The target is the FAS1 domain of Fasciclin-1 from Drosophila melanogaster.

Target sequence: YTTVLGKLESDPMMSDTYKMGKFSHFNDQLNNTQRRFTYFVPRDKGWQKTELDYPSAHKKLFMADFSYHSKSILERHLAISDKEYTMKDLVKFSQESGSVILPTFRDSLSIRVEEEAGRYVIIWNYKKINVYRPDVECTNGIIHVIDYPL

Starting minibinder sequence: KLSKEQLLEDLEHFKKGLEKDPEFYAFYLMFYAQYASGLKISVDPKDVKTVEDIEKVFEKLLQ

Folding the sequences together gives this model.
């Protein structure tokens, strides 16, 4: 196993998220082994839809002049606590409480996770986002690869 | 939740940003409003053309 950062760097499916975090310095925290991360990472195909719909805006997310904005978008994808959360954890807590509130850098992320037809679906208000690859274990946390950005 | 002071500071940031880069800041407002409101406010970037459009979004956030 590698850290969350090491997994982002090595896995081509998460290349765009890695680059956004690298250029914004968001990724600098992801090697910290004293924290447990749960990172909802849009796969590159998820960012491609944003690129098709908003090509000029998408391009800017990878530019240094827009690093504040890229970091701000990434921050809501990263839960930071004493514990990482598996998809089974998230489903269980969603069933018990209606939603899960996960601490993030600035505030919190409130989601509901359901298991539907043999796959996991994140419900964030009126968005439904399929989990492409759940429970990617890292030494300092867990990655959930999702189909579209939060 | 973001404080009133942070929201007002961010409002000024969006107003200045829209004048310099209207497409990007309309796109960015979509993400910002969803996050800041806990997804209660939906913004279509195509509907964000003027400072007034941004101000209307922030009026809802400040309620």
């Amino acid at each position: 196993y590698t850290t969350v950062l090491g997994k982002l760097e090595s896995d081509p499916m998460m290349s765009d998220t890695y680059k956004m975090g690298k250029f914004s310095h968001f990724n600098d925290q992801l090697n910290n082994t004293q924290r447990r991360f749960t990172y909802f990472v849009p796969r590159d195909k998820g960012w491609q839809k944003t690129e098709l719909d908003y090509p000029s805006a998408h391009k800017k997310l990878f530019m240094a002049d827009f690093s504040y904005h890229s970091k701000s978008i990434l921050e809501r994808h990263l839960a930071i606590s004493d514990k990482e959360y598996t998809m089974k954890d998230l489903v269980k807590f969603s069933q018990e409480s209606g939603s899960v509130i996960l601490p993030t850098f600035r505030d919190s992320l409130s989601i509901r996770v359901e298991e539907e037809a043999g796959r996991y679906v994140i419900i964030w208000n009126y968005k439904k986002i399929n989990v492409y690859r759940p429970d990617v274990e890292c030494t300092n946390g867990i990655i959930h690869v999702i189909d579209y950005p939060l | 939740k973001l404080s009133k002071e942070q929201l007002l500071e961010d409002l000024e940031h969006f107003k200045k940003g829209l004048e310099k880069d209207p497409e990007f800041y309309a796109f960015y407002l979509m993400f910002y409003a969803q996050y800041a409101s806990g997804l209660k406010i939906s913004v279509d970037p195509k509907d964000v053309k003027t400072v007034e459009d941004i101000e209307k979004v922030f009026e809802k956030l400040l309620q």

Every structure here is predicted and every effect comes from comparing modelled interfaces, so nothing is measured.

## Mutant 1: G17T, F31M

Is predicted binding preserved when the binder takes G17T in helix 1 and F31M in helix 2? Yes, essentially. Glycine gives way to a small hydroxyl-bearing residue, and a rigid ring to a flexible chain. Neither design docks reliably, so contacts cannot explain the tie, and the start remains the current lead.

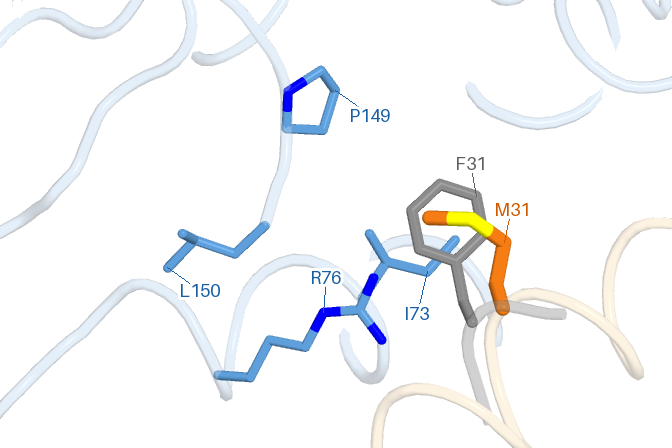
F31M near target Ile73, Arg76 and Leu150, with the old side chain gray, the new one orange and target residues blue. Dashes in these pictures mark polar contacts in a single prediction; the text follows the consensus of the predictions, so the two can differ.

## Mutant 2: K1M, F24A

Where does K1M with F24A belong: stronger binder, weaker binder or no change? The prediction is no change. The binder's first residue loses its side-chain charge and helix 2 loses an aromatic ring, while placement on the target stays uncertain.

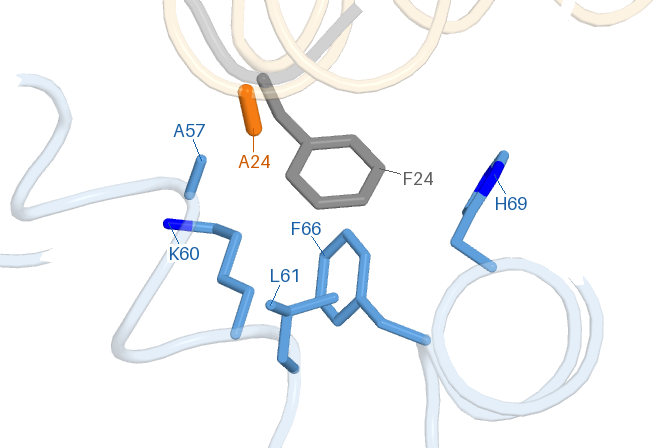
F24A with target Ala57, Leu61, Phe66 and His69.

## Mutant 3: K1M, F24A, F31M

Are K1M, F24A and F31M together expected to enhance or reduce affinity? Neither. Adding methionine in helix 2 to the previous pair keeps position 31 hydrophobic and still yields no dependable complex.

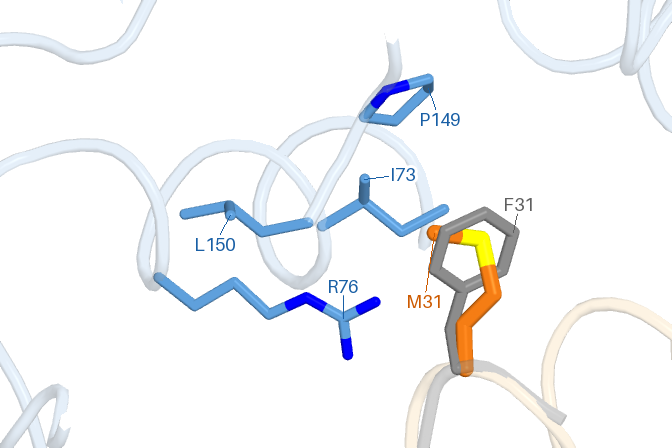
F31M with target Ile73, Arg76, Pro149 and Leu150.

## Mutant 4: Y28L, F31L, L39G

True or false: a mutant with Y28L, F31L and L39G would outperform the current lead? False, it is predicted to underperform. Two rings in helix 2 become leucines, and the following loop loses a side chain. Without a trustworthy pose, the cause stays open.

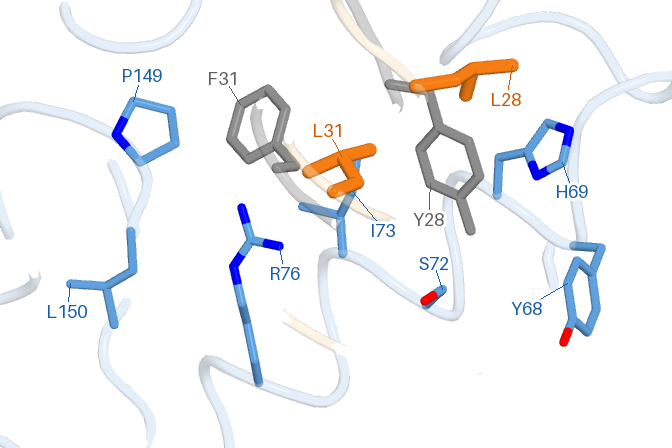
F31L and Y28L with target Tyr68, His69, Ile73 and Arg76.

## Mutant 5: E23L, F24W

Is the mutant with E23L and F24W going to bind worse? Yes, according to the model. Early helix 2 loses a negative charge and gains hydrophobic bulk, but there are no reliable contacts to explain the decline.

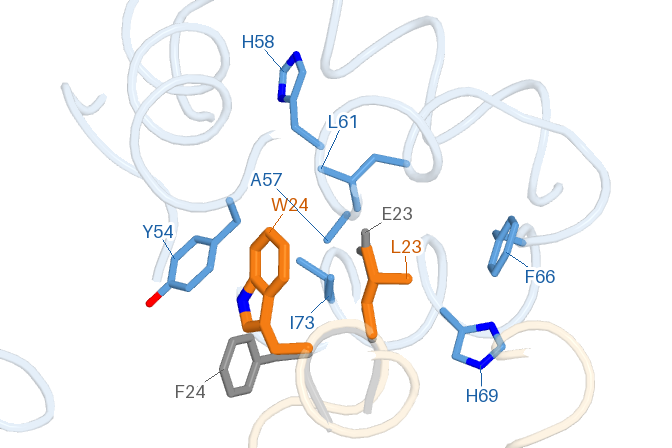
F24W and E23L near target Tyr54, Ala57 and Leu61, with the old binder laid onto the new pose.

## Mutant 6: Q34W

Does predicted binding survive Q34W? Yes, it is essentially unchanged. Trading a polar amide in helix 2 for a large ring leaves the docking unresolved.

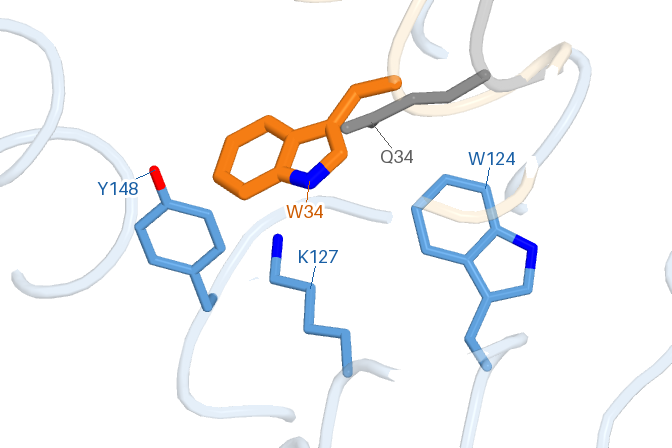
Q34W with target Trp124, Lys127 and Tyr148.

## Mutant 7: L2H, Y28N, P45V

Stronger, weaker or unchanged: which describes L2H with Y28N and P45V? Weaker, in the prediction. Two loop residues change as the binder's Tyr28 shrinks to an amide, and the uncertain structure cannot separate their effects.

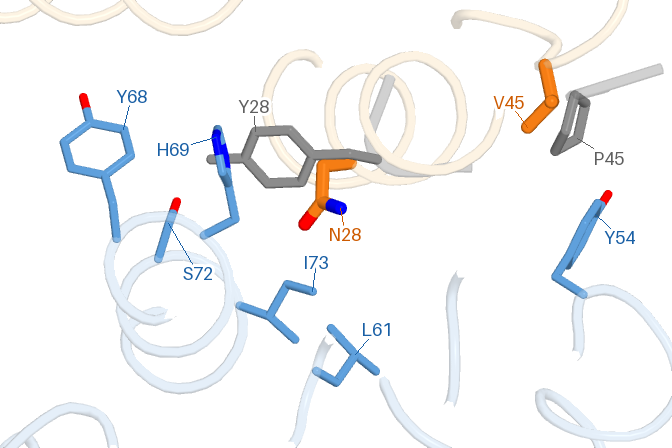
Y28N and P45V with target Tyr54, Leu61, Tyr68 and His69.

## Mutant 8: K1M, Y28L

Should K1M with Y28L raise or lower affinity? It is expected to lower it. Every mutant so far that replaces the binder's Tyr28 falls behind, which hints that this ring matters, although other mutations accompany it each time.

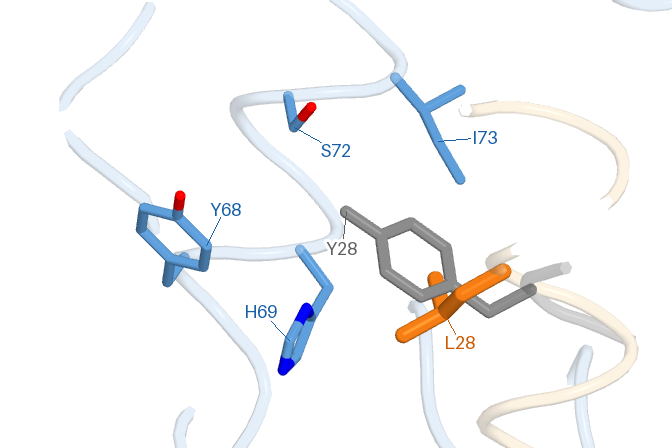
Y28L with target Tyr68, His69, Ser72 and Ile73.

## Mutant 9: F24A

True or false: F24A alone would beat the current lead? False, its modelled binding is weaker. Cutting this helix 2 ring back to a methyl group is unfavorable in the starting sequence, for reasons the unsettled pose does not reveal.

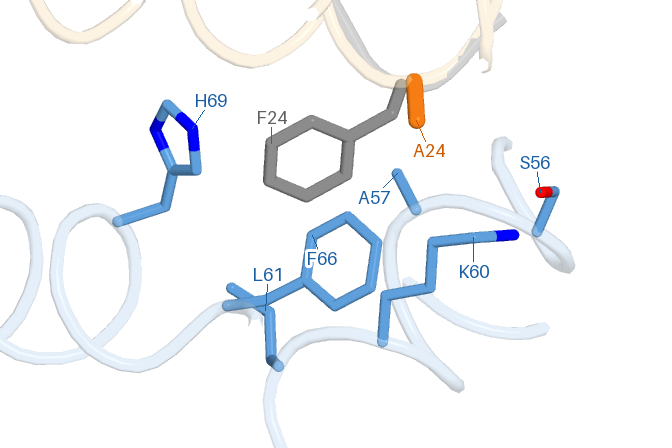
F24A with target Ser56, Ala57, Lys60 and Phe66.

## Mutant 10: F24L, Y35H, L39Q

Will F24L, Y35H and L39Q make binding worse? Yes, that is the prediction. Two helix 2 side chains shrink and a loop leucine turns polar. No credible contacts single out a cause, and the start is still the current lead.

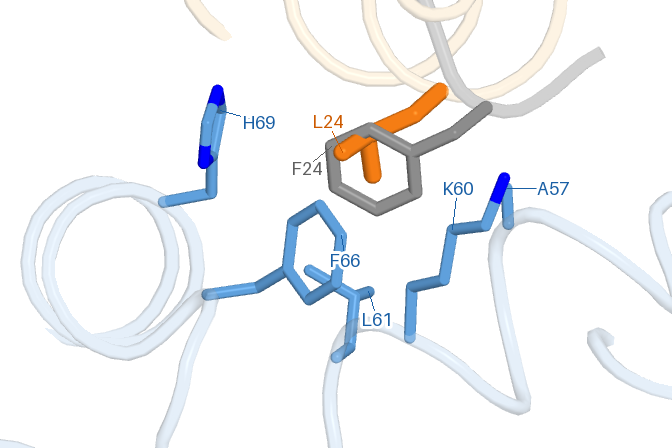
F24L with target Ala57, Leu61, Phe66 and His69.

## Mutant 11: D21E, F27D, S42F

Is binding preserved with D21E, F27D and S42F? No, it is predicted to drop. Alongside two loop changes, a carboxylate replaces a ring in helix 2. Such a charge is costly to bury, but the pose is too uncertain to show whether that happens.

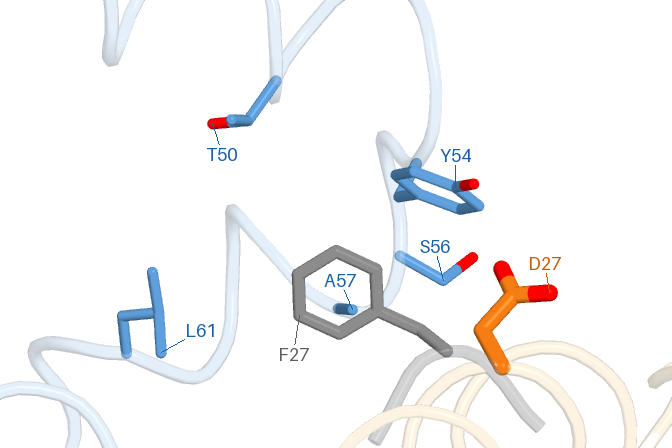
F27D with target Thr50, Tyr54 and Ala57.

## Mutant 12: G17T, F24A, F31M

How would you sort G17T with F24A and F31M: stronger, weaker or no change? It is a stronger predicted binder and becomes the current lead, carrying all three mutations forward.

The binder now takes a well-defined position. Its Thr17 rests against target His69 and hydrogen-bonds to it. On helix 2, Ala24 meets target Ala57, while Met31 lies against target Ile73 and Arg76, with a hydrogen bond from its backbone to that arginine.

Mutant 1 lacks only F24A and merely ties, so alanine helps in this company although it hurts alone. Perhaps the smaller residue allows a close fit that pays off only with suitable side chains at positions 17 and 31.

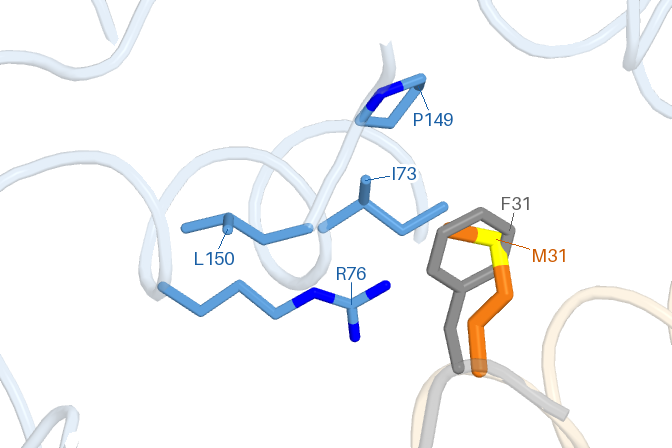
F31M beside target Ile73, Arg76, Pro149 and Leu150.

## Mutant 13: K1M, L39G

Are the loop mutations K1M and L39G expected to enhance or reduce affinity? To enhance it greatly, and both join the current lead.

Binder Met1 keeps the backbone hydrogen bond that lysine makes to target Asp107. Binder Leu39 sits against target Trp124 and Asn125, whereas glycine only grazes target Asn125 and Tyr126. The binder's Gln34 now settles against Trp124 and hydrogen-bonds with Asn125, although its Met31 loses the bond to target Arg76. Removing leucine may make room for Gln34, but neither mutation is tested alone.

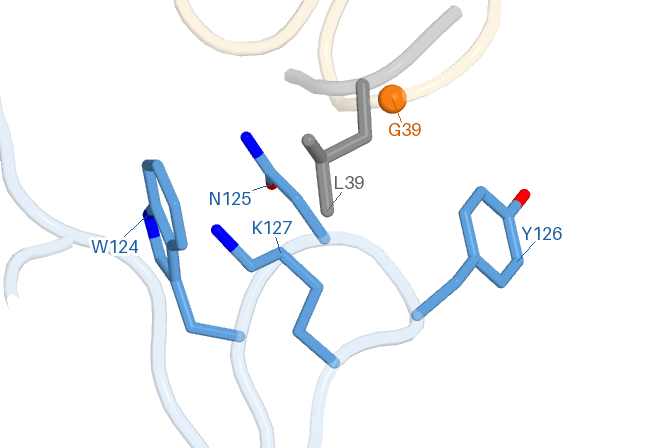
L39G with target Trp124, Asn125, Tyr126 and Lys127.

## Mutant 14: Q6S, H13F, E23V

True or false: Q6S, H13F and E23V would improve on the current lead? False, predicted binding is far weaker.

In the current lead, helix 1 sets Gln6 against target Arg106, hydrogen-bonding to its backbone, and His13 against target Tyr68. Binder Glu23 contacts target Ser56. The mutant can no longer be placed with confidence, suggesting that at least one of these polar binder residues helps hold the arrangement.

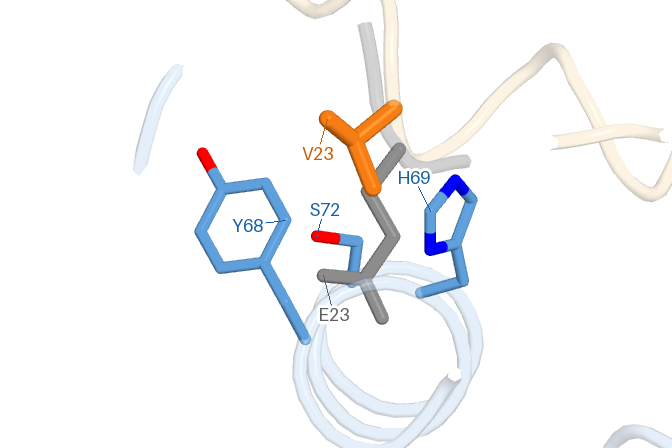
E23V near target Tyr68, His69 and Ser72, with the old binder laid onto the new pose.

## Mutant 15: E9K, T17N, G38K

Is the mutant with E9K, T17N and G38K going to bind worse? No, about equally in the model, so the current lead stays.

Position 9 in helix 1 only brushes target Tyr68 with either charge. Binder Asn17 gives up threonine's contacts with target Phe66 and His69, while Lys38 in the binder's loop forms a salt bridge to target Asp107. Elsewhere, binder His13 gains a hydrogen bond to target His69, and binder Asp10 loses its salt bridge to target Arg106. The gains and losses plausibly cancel.

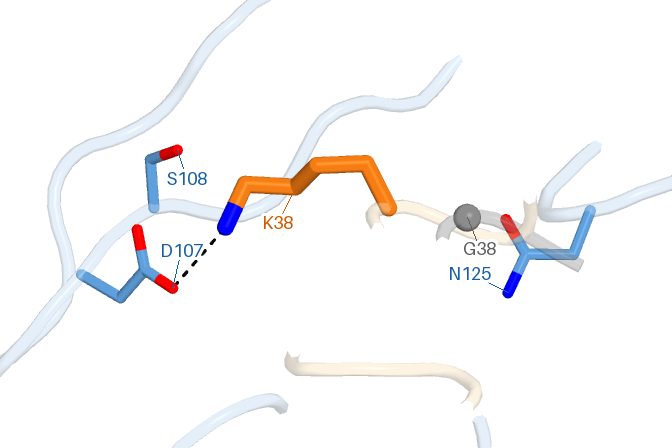
G38K with target Asp107, Ser108 and Asn125.

## Mutant 16: Y28L

Is binding preserved with Y28L alone? No, the model has it reduced, and tyrosine stays.

Binder Tyr28 nestles among target Ala57, Leu61, Phe66 and His69, and hydrogen-bonds to the backbones of Ala57 and Leu61. Leucine keeps only the packing against Leu61 and His69. Contacts also shift around helix 1, but the likeliest cause is leucine's shorter reach and lack of a hydroxyl.

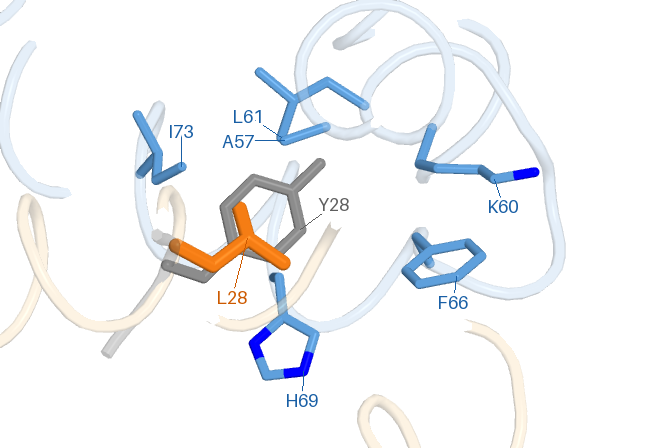
Y28L with target Ala57, Leu61, Phe66 and His69.

## Mutant 17: Y25V

Which bin suits Y25V: stronger binder, weaker binder or no change? Stronger, by a large predicted margin, and it becomes the current lead.

Tyr25 in the binder's helix 2 has no consistent contact with the target, and valine only skims target Phe66. So slight a touch does not explain the gain. The smaller side chain might help the binder's helices settle, but that is conjecture.

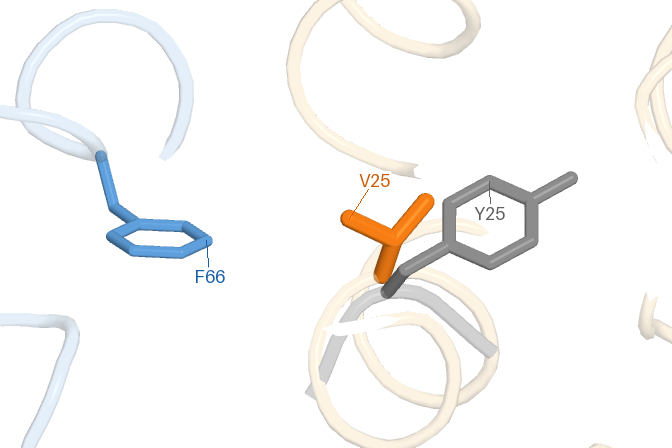
Y25V with target Phe66.

## What the target favors

The best design overall is mutant 17, which carries K1M, G17T, F24A, Y25V, F31M and L39G and is predicted to bind far better than the start.

Final sequence: MLSKEQLLEDLEHFKKTLEKDPEAVAFYLMMYAQYASGGKISVDPKDVKTVEDIEKVFEKLLQ

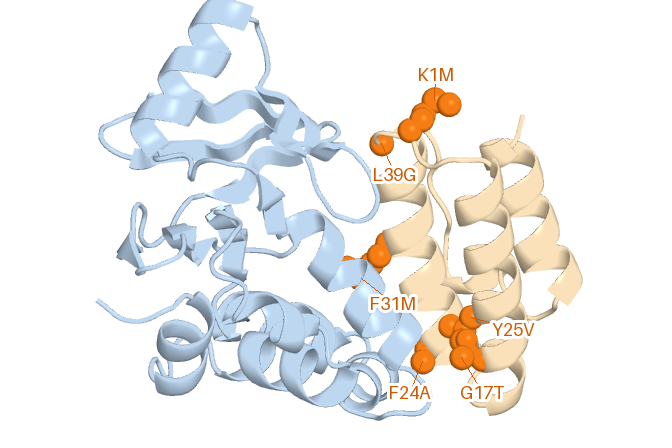
The whole final complex, with the target pale blue, the binder pale orange and side chains that differ from the start as orange spheres.

The predictions favor a largely hydrophobic face on the binder's helix 2. Tyr28 has the clearest support, offering a ring for packing and a hydroxyl for the target's backbone. Around it, small Ala24 fits against target Ala57, aromatic Phe27 against target Thr50, Tyr54 and Ala57, and flexible Met31 against target Ile73. Further along the helix, Gln34 and Tyr35 meet target Trp124, with the glutamine also bonding to target Asn125.

Helix 1 and the following loop supply mostly polar partners. Binder Gln6 and Asp10 engage target Arg106, while binder His13 and Thr17 meet target Tyr68 and His69, respectively. Binder Lys20 and Asp21 form salt bridges with target Asp65 and Lys60.

The models also favor modest size at the binder's positions 24, 25 and 39, though alanine at 24 depends on its company and glycine at 39 succeeds only in a combined mutant. They argue against replacing Tyr28 with leucine, and against changing Gln6, His13 and Glu23 together to shorter or nonpolar residues.